# Tuning an antibody Fv against a plasmid stabilization protein

The target is a plasmid stabilization protein from Gammaproteobacteria, or possibly one domain of it. The site is a mostly helical surface on which hydrophobic side chains and small residues lie among charged ones.

Target sequence: MSYSFHPAAEAELLESVGYYESRVAGLGGTLIREFETLARLISDAPRAWQVELTPDIRKAPLQRFPLSIIYREQTGNVQILAIAHERRRPQYWLNRFHKS

The binder is an antibody Fv, made of a heavy variable domain (VH) and a light variable domain (VL).

Starting design: VH: EVQLVESGGGLVQPGGSLRLSCAASGFTFEYNTMNWVRQAPGKGLEWVGQIRPKYLGGTTHYAESVKGRFTISRDDSKNSLYLQMNSLKTEDTAVYYCARLISWGSSEKDYWGQGTTVTVSS VL: DIVMTQTPLSLSVTPGQPASISCKSSQSLLDDDGKNYLNWVLQKPGQSPQRLIYEASNRDSGVPDRFSGSGSGTDFTLKISRVEAEDVGVYYCMQSLELLTFGQGTKLEIK

Structure prediction before any mutation:
Amino acid sequence: MSYSFHPAAEAELLESVGYYESRVAGLGGTLIREFETLARLISDAPRAWQVELTPDIRKAPLQRFPLSIIYREQTGNVQILAIAHERRRPQYWLNRFHKS
Amino acid sequence: EVQLVESGGGLVQPGGSLRLSCAASGFTFEYNTMNWVRQAPGKGLEWVGQIRPKYLGGTTHYAESVKGRFTISRDDSKNSLYLQMNSLKTEDTAVYYCARLISWGSSEKDYWGQGTTVTVSS
Amino acid sequence: DIVMTQTPLSLSVTPGQPASISCKSSQSLLDDDGKNYLNWVLQKPGQSPQRLIYEASNRDSGVPDRFSGSGSGTDFTLKISRVEAEDVGVYYCMQSLELLTFGQGTKLEIK
């Protein structure tokens, strides 16, 4: 199963990679590797993480960053709706799934 | 510090092909979306297309005016961006800029190259 | 596609006087994160473009405070409180919400 990004989630990941790289050289690369590992696990077993919004929106936390992948399963695909910082308002990404 | 250096411009006949290159340094090229922007003589800026980082799928997007004729690629091991231009038309005559443009509303700077000139003429 | 329309297309200003440039988008540039994805770019004669303003109103570092951006949604304005000789060039608005699109440009000249 493959995955894709909502444009806003793409922007959030780009911004996060830039932010952490600016703090510590190499930390952006660490975020990329951890993201890719978690995204692959989600694509292999999309129902393995806790439902965040019923019926089908789920949240998978990264280990070393205060970020979570917010996603839903679509036909043959996983759509990443947000790369959500733990301090953001819960479910701030709600309007993103209406456009599928 | 940061440099984007375009090359490969020149004179080409309509229907011909040309490949532009952009060598990047001073920033982490592989983390960034890269853009091509062009400017016809005496005219304004026109976005040509972009290529996303590999970790975002490496996908490309194009302006309608070049779709199907132009192909953007990147080689992260060489910190290089490419524009393959096929089926060239006289309206493709322009200075072509390589650019790292921050699209998510950040205080990080945009970077532009000096441009390379493409002339499509009989 | 989002269309960006600038007015005026040409502006001739006496040094020390204010200047104002309008930019209109065909769709709202205000996203669900509360940010307007509107940028102002200056291309000085013989130079590559450079960004002045991001998120409609935030100056990039090194940009003088006589430059200010305002507006939200579909209507945006760049103001120069006192035009100086170094401000000559072509000013573009650029949306970055959905890919990238430039306005036609506004040429600023000194009278």
């Amino acid at each position: 199963m493959s995955y894709s990004f909502h444009p806003a989630a793409e922007a959030e990941l780009l911004e996060s990679v830039g932010y952490y790289e600016s703090r510590v050289a190499g930390l952006g690369g660490t975020l990329i590797r951890e993201f890719e590992t978690l995204a692959r696990l989600i694509s292999d077993a999309p129902r393995a993480w806790q439902v965040e919004l019923t019926p089908d929106i789920r949240k998978a936390p990264l280990q070393r960053f205060p970020l979570s992948i917010i996603y839903r399963e679509q036909t043959g695909n996983v759509q990443i709706l947000a790369i959500a910082h733990e301090r953001r308002r819960p479910q701030y990404w709600l309007n993103r799934f209406h456009k599928s | 510090e940061v440099q984007l250096v375009e090359s490969g411009g020149g004179l080409v006949q309509p229907g011909g092909s040309l490949r532009l290159s952009c060598a990047a340094s001073g920033f982490t090229f592989e983390y960034n979306t890269m853009n091509w922007v062009r400017q016809a003589p005496g005219k304004g800026l026109e976005w040509v297309g972009q290529i996303r980082p590999k970790y975002l799928g490496g996908t490309t997007h194009y302006a309608e005016s070049v779709k199907g004729r132009f192909t953007i690629s990147r080689d992260d091991s060489k910190n290089s961006l490419y524009l393959q231009m096929n089926s060239l038309k006289t309206e493709d005559t322009a200075v072509y800029y390589c650019a790292r443009l921050i699209s998510w509303g950040s205080s990080e700077k945009d970077y532009w190259g000096q441009g390379t000139t493409v002339t499509v003429s009989s | 596609d989002i269309v960006m329309t600038q007015t005026p297309l040409s502006l001739s200003v006496t040094p020390g006087q204010p200047a104002s440039i309008s930019c209109k988008s065909s769709q709202s540039l205000l996203d669900d994160d509360g940010k307007n994805y509107l940028n102002w770019v200056l291309q000085k004669p013989g130079q590559s473009p450079q960004r002045l303003i991001y998120e409609a109103s935030n100056r990039d570092s090194g940009v003088p405070d006589r430059f200010s951006g305002s507006g939200s949604g579909t209507d945006f304005t760049l103001k120069i409180s006192r035009v100086e000789a170094e401000d000559v060039g072509v000013y573009y608005c650029m949306q970055s919400l959905e890919l990238l699109t430039f306005g036609q440009g506004t040429k600023l000249e000194i009278k």

Residues are numbered sequentially along each chain, without an antibody numbering scheme. Binder residues carry the label VH or VL, and unlabelled residues belong to the target. Each step is compared with the best design so far. Every structure, and every gain, loss or lack of change, is estimated by computation and has not been measured.

## Step 1: VH W104→P

VH W104, in CDR-H3, rests against target L14 and E15. With proline in its place, predicted binding is weaker, and the starting design is kept. The variant cannot be placed reliably on the target. Proline removes a large contact surface and restricts the backbone, and either effect could unsettle the loop.

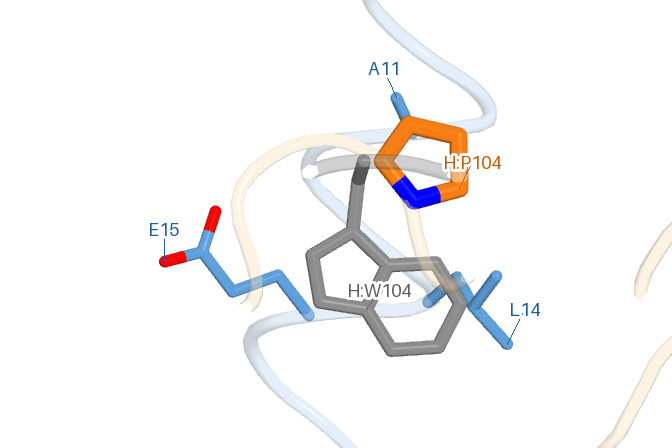
VH W104→P beside target A11, L14 and E15, with the old side chain in gray, the new one in orange and target residues in blue. Dashes in these pictures mark polar contacts in a single prediction; the text goes by what most predictions agree on, which may be fewer bonds.

## Step 2: VH T28→P + VH Y55→L

VH T28 in CDR-H1 only grazes target E21, while VH Y55 in CDR-H2 covers the hydrophobic L13, V17 and I32. The pair brings a large predicted loss and is dropped. No dependable model of the complex emerges. Leucine may cover the patch less fully than an aromatic ring, but the proline could also be responsible.

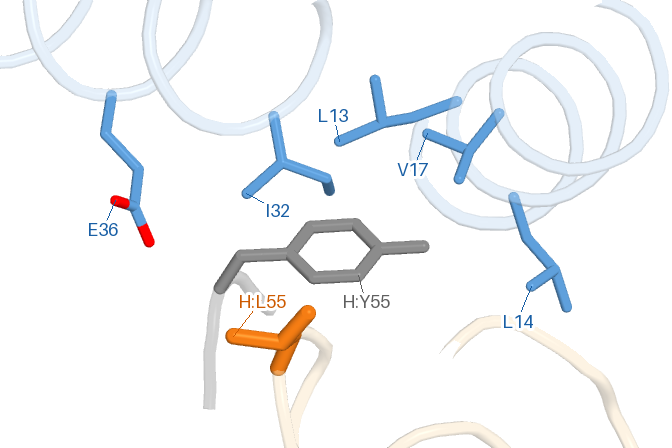
VH Y55→L with target L13, L14, V17, I32 and E36.

## Step 3: VL K35→Y

VL K35, in CDR-L1, makes only marginal contact with target E15. Predicted affinity decreases sharply with tyrosine, so lysine stays. The variant's binding geometry is uncertain, and the slight original contact does not explain so large an effect. A positive charge near E15 may help, or the ring may be hard to accommodate.

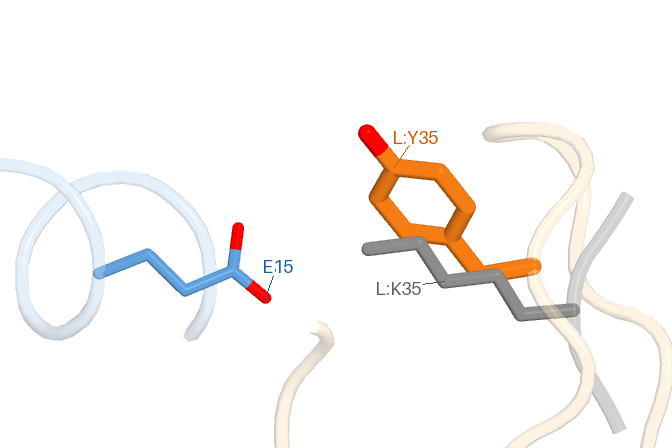
VL K35→Y near target E15.

## Step 4: VH Y31→I + VH Y55→V

VH Y31 in CDR-H1 lies across target V17, E21, G28, G29 and I32 and hydrogen-bonds to the G29 backbone. VH Y55 meets L13, V17 and I32. Predicted binding is much weaker with the two branched aliphatic residues, and both tyrosines are retained.

The new contacts cannot be assigned with confidence. Glycines leave a helix backbone exposed, which probably suits a flat ring bearing a hydroxyl, and isoleucine offers neither feature. The cost of each substitution alone is unknown.

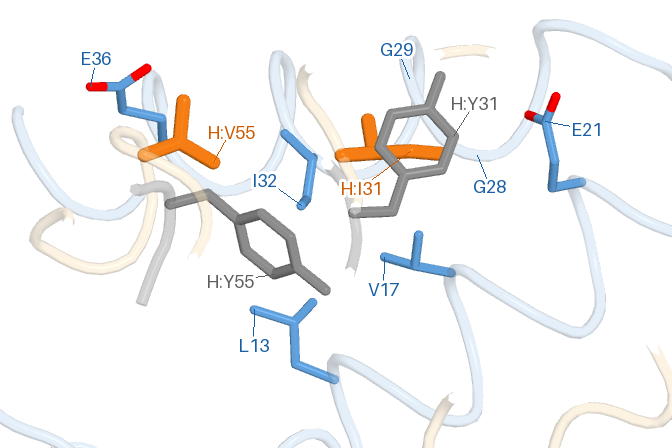
VH Y31→I + VH Y55→V with target L13, V17, E21, G28, G29, I32 and E36.

## Step 5: VH L56→Y + VL K35→N

VH L56 in CDR-H2 nestles among target F5, E10, L13 and L14, and VL K35 sits at the fringe of E15. The result is a large predicted loss, with no reliable bound arrangement, and neither substitution is kept. Tyrosine may be too bulky for the leucine's niche. However, step 3 also removes VL K35, so losing the lysine could account for both outcomes.

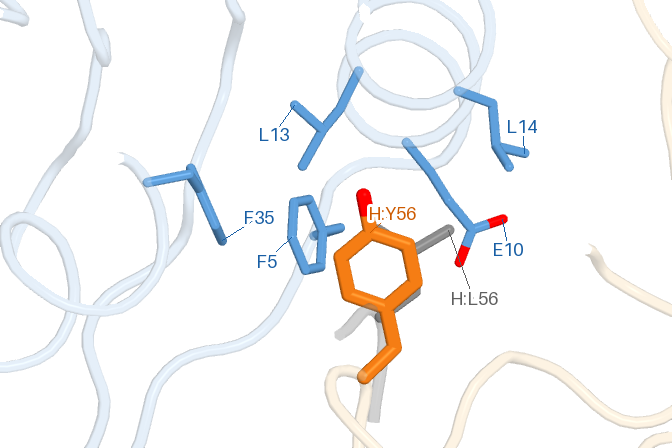
VH L56→Y, with the variant overlaid on the earlier design's pose, among target F5, E10, L13, L14 and F35.

## Step 6: VH W104→R

Arginine replaces the tryptophan that contacts target L14 and E15. Predicted affinity increases, and this variant becomes the best design so far. VH R104 lies against A8 and A11 instead. Its flexible chain may fit well over these small residues, and its charge may suit the acidic helix, although no salt bridge is modelled for it.

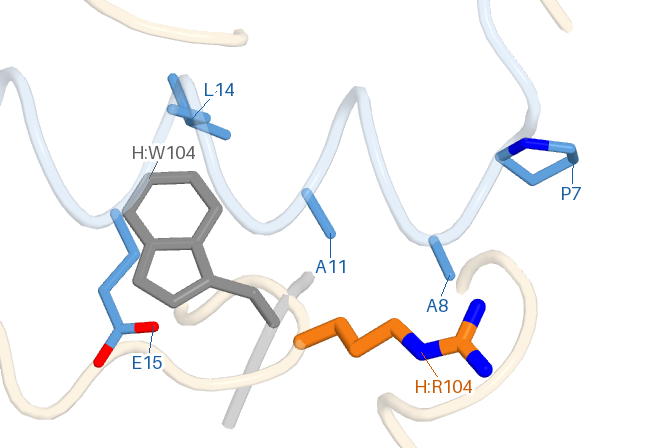
VH W104→R with target P7, A8, A11, L14 and E15.

## Step 7: VL Y37→L

VL Y37, in CDR-L1, has no consistent contact with the target. Leucine here gives a large predicted gain and is carried forward alongside VH R104.

The leucine makes no consistent contact either, but the interface shifts elsewhere. VH Y31 gains a hydrogen bond to E21, VL D32 gains one to H6, and VH R104 reaches P7, while VH L56 loses touch with L13. The effect is probably indirect, with the smaller side chain letting neighbouring loops settle differently.

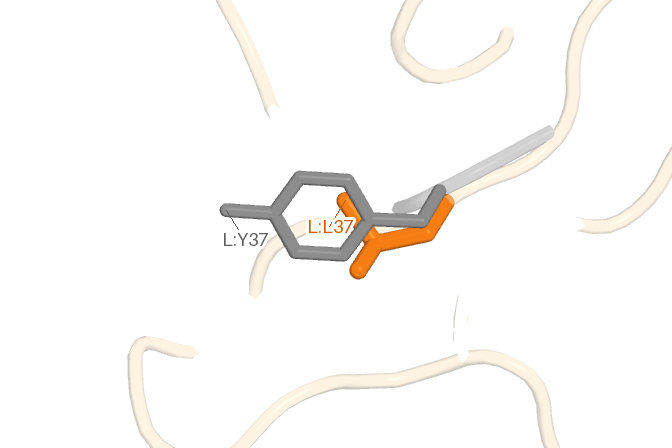
VL Y37→L, with the old binder overlaid on the new pose and no target residue near enough to draw.

## Step 8: VH R104→V

VH R104 now leans on target P7 and A11. Shortening it to valine makes predicted binding weaker, so arginine remains. Valine keeps only the A11 contact. Its shorter reach, its lack of charge or its branching close to the backbone may be the cause.

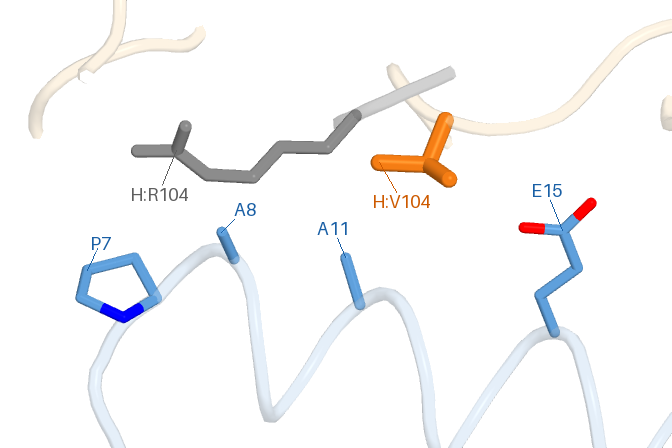
VH R104→V with target P7, A8, A11 and E15.

## Step 9: VH Y31→K + VH Y55→N

VH Y31 spans the surface around target G28 and G29, with hydrogen bonds to E21 and the G29 backbone. VH Y55 still covers L13, V17 and I32. Predicted affinity decreases greatly, and the pair is set aside.

The variant has no well-defined position on the target. Lysine could in principle pair with E21, but any such benefit seems outweighed by exchanging two rings for polar side chains over a largely nonpolar patch.

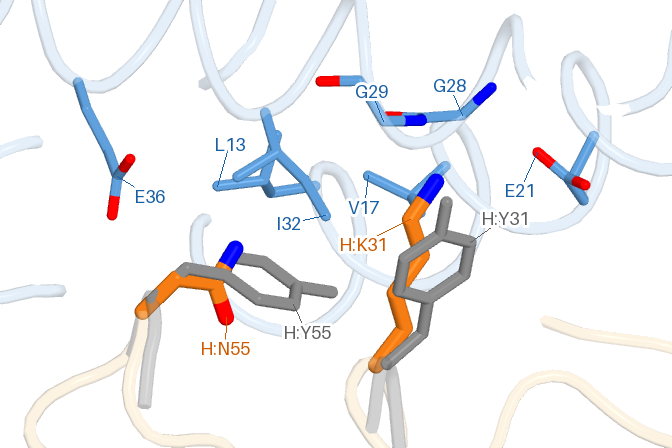
VH Y31→K + VH Y55→N, overlaid on the earlier design's pose, with target L13, V17, E21, G28, G29, I32 and E36.

## Step 10: VH R104→K

Lysine takes the place of the arginine lying against target P7 and A11. Predicted binding is essentially unchanged, and the design keeps arginine. Like valine, lysine contacts only A11, so the missing P7 contact is unlikely to explain step 8 by itself. Length or positive charge appears to matter more in this background.

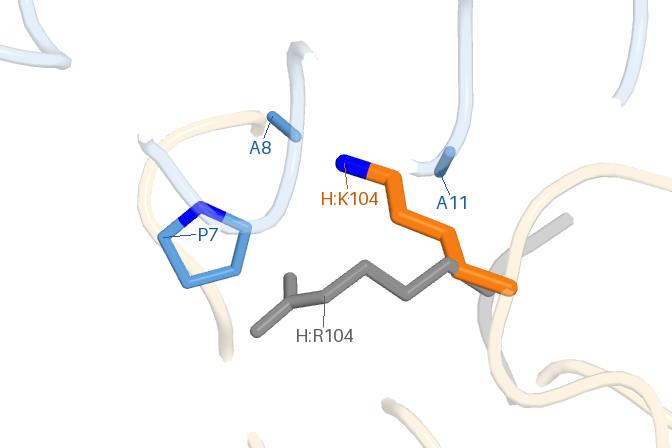
VH R104→K with target P7, A8 and A11.

## Step 11: VL D32→T

VL D32 in CDR-L1 hydrogen-bonds to target H6 and also contacts N95 and R96. Threonine produces a predicted loss and is not adopted. It still touches H6 and R96, but the hydrogen bond and the N95 contact disappear. A carboxylate probably complements this histidine and arginine better than a neutral hydroxyl does.

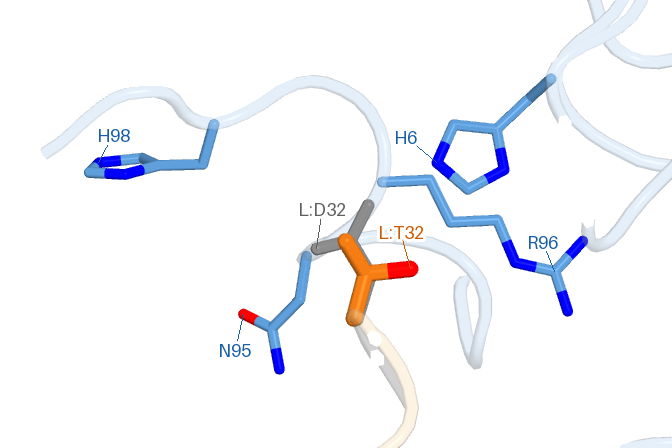
VL D32→T with target H6, N95, R96 and H98.

## Step 12: VH R104→W + VH E108→L

Both positions lie in CDR-H3, where VH R104 contacts target P7 and A11 and VH E108 just brushes G18. Predicted binding is stronger, making this the best design so far.

VH W104 covers A11, L14 and E15 and hydrogen-bonds to E15, while VH L108 settles against G18. Elsewhere, VH S106 gains a hydrogen bond to E15, VH Y55 reaches E36, and VH Y31 loses its bond to E21. Leucine may help by covering the glycine and removing a negative charge near E15 and E21, though this step cannot divide the credit between the substitutions.

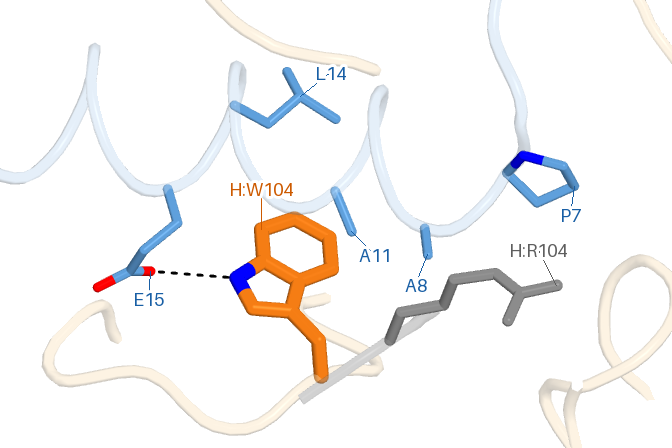
VH R104→W with target P7, A8, A11, L14 and E15.

## Step 13: VH W104→R

With VH L108 in place, arginine again replaces the tryptophan, which now contacts target A11, L14 and E15. Predicted affinity decreases, so tryptophan stays.

Arginine returns to P7 and A11, and VH Y31 regains its bond to E21. However, contacts are lost between VH Y55 and E36, VH L56 and L14, and VH L108 and G18. The same substitution gives a predicted gain in step 6, before VL L37 and VH L108 are present. The preference at this position therefore seems to depend on one or both leucines.

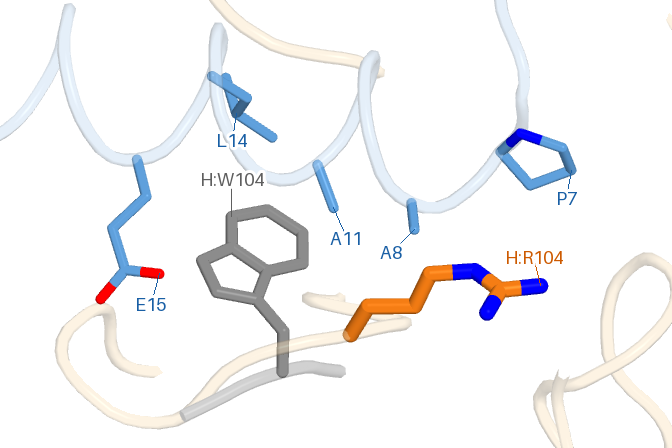
VH W104→R beside target P7, A8, A11, L14 and E15.

## Step 14: VH P53→N

VH P53, in CDR-H2, has only a light contact with target L14 at this stage. Asparagine causes a large predicted loss, and proline is kept. The new residue skims L14 much as before, but VH Y55 loses L13 and V17, and VH W104 no longer rests against E15. Proline's rigid backbone probably holds the loop in a shape that presents VH Y55 to the hydrophobic patch.

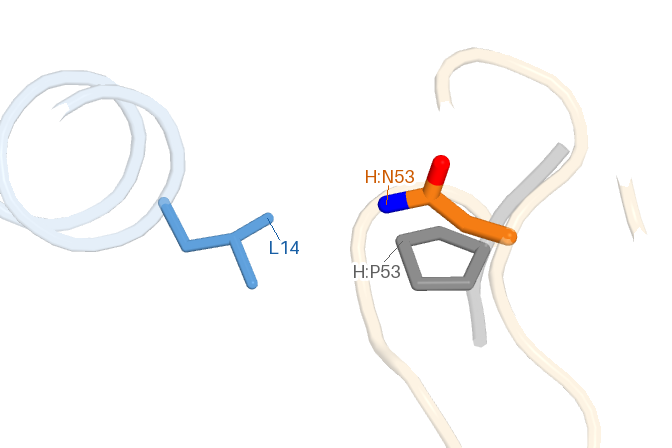
VH P53→N next to target L14.

## Step 15: VH Y31→P + VH Y55→D

VH Y31 contacts target V17, E21, G28, G29 and I32, while VH Y55 contacts L13, V17, I32 and E36. Predicted binding is far weaker, and the variant is discarded. Its placement is too uncertain to show new contacts. Proline cannot supply the hydrogen bond to the G29 backbone, and aspartate would put a negative charge beside hydrophobic residues and E36, so both may contribute.

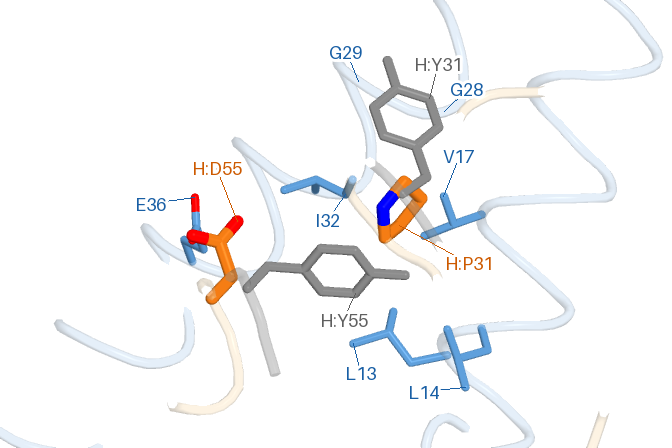
VH Y31→P + VH Y55→D, overlaid on the earlier design's pose, with target L13, L14, V17, G28, G29, I32 and E36.

## The resulting design

The best design overall comes from step 12. It differs from the start by VH E108→L + VL Y37→L, since VH position 104 has returned to tryptophan. Its predicted binding is much stronger than that of the starting design, and its interface is modelled with confidence.

Final design: VH: EVQLVESGGGLVQPGGSLRLSCAASGFTFEYNTMNWVRQAPGKGLEWVGQIRPKYLGGTTHYAESVKGRFTISRDDSKNSLYLQMNSLKTEDTAVYYCARLISWGSSLKDYWGQGTTVTVSS VL: DIVMTQTPLSLSVTPGQPASISCKSSQSLLDDDGKNLLNWVLQKPGQSPQRLIYEASNRDSGVPDRFSGSGSGTDFTLKISRVEAEDVGVYYCMQSLELLTFGQGTKLEIK

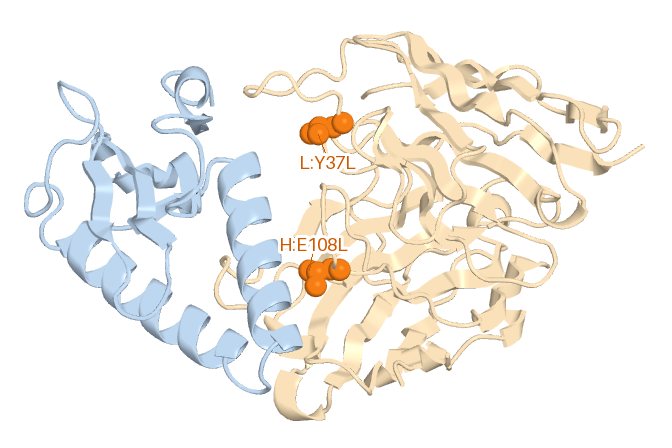
The whole final complex, with the target in pale blue, the binder in pale orange and side chains that differ from the start as orange spheres.

## What the predictions favor

The predictions favor tyrosines at VH 31 and VH 55, covering the target surface formed by L13, V17, G28, G29 and I32. Neither is replaced alone, so their separate contributions remain unresolved. Nearby, VH L56 provides hydrophobic contact with F5 and L14, and VH P53 appears to maintain the loop's shape.

Around this core, the modelled interface pairs opposite charges. VH R52 forms a salt bridge with E10, VL D33 with R96, and VL D32 with K99 while also hydrogen-bonding to H6. In CDR-H3, the favored combination is tryptophan at VH 104 with leucine at VH 108, with VH W104 and VH S106 hydrogen-bonding to E15. Away from direct contact, leucine is preferred to tyrosine at VL 37.

The predictions argue against exchanging the two VH tyrosines for aliphatic or polar residues, placing proline or valine at VH 104, or neutralizing VL D32. They also favor keeping VH P53 and VL K35, where contact with the target is slight but a single substitution can bring a large predicted loss.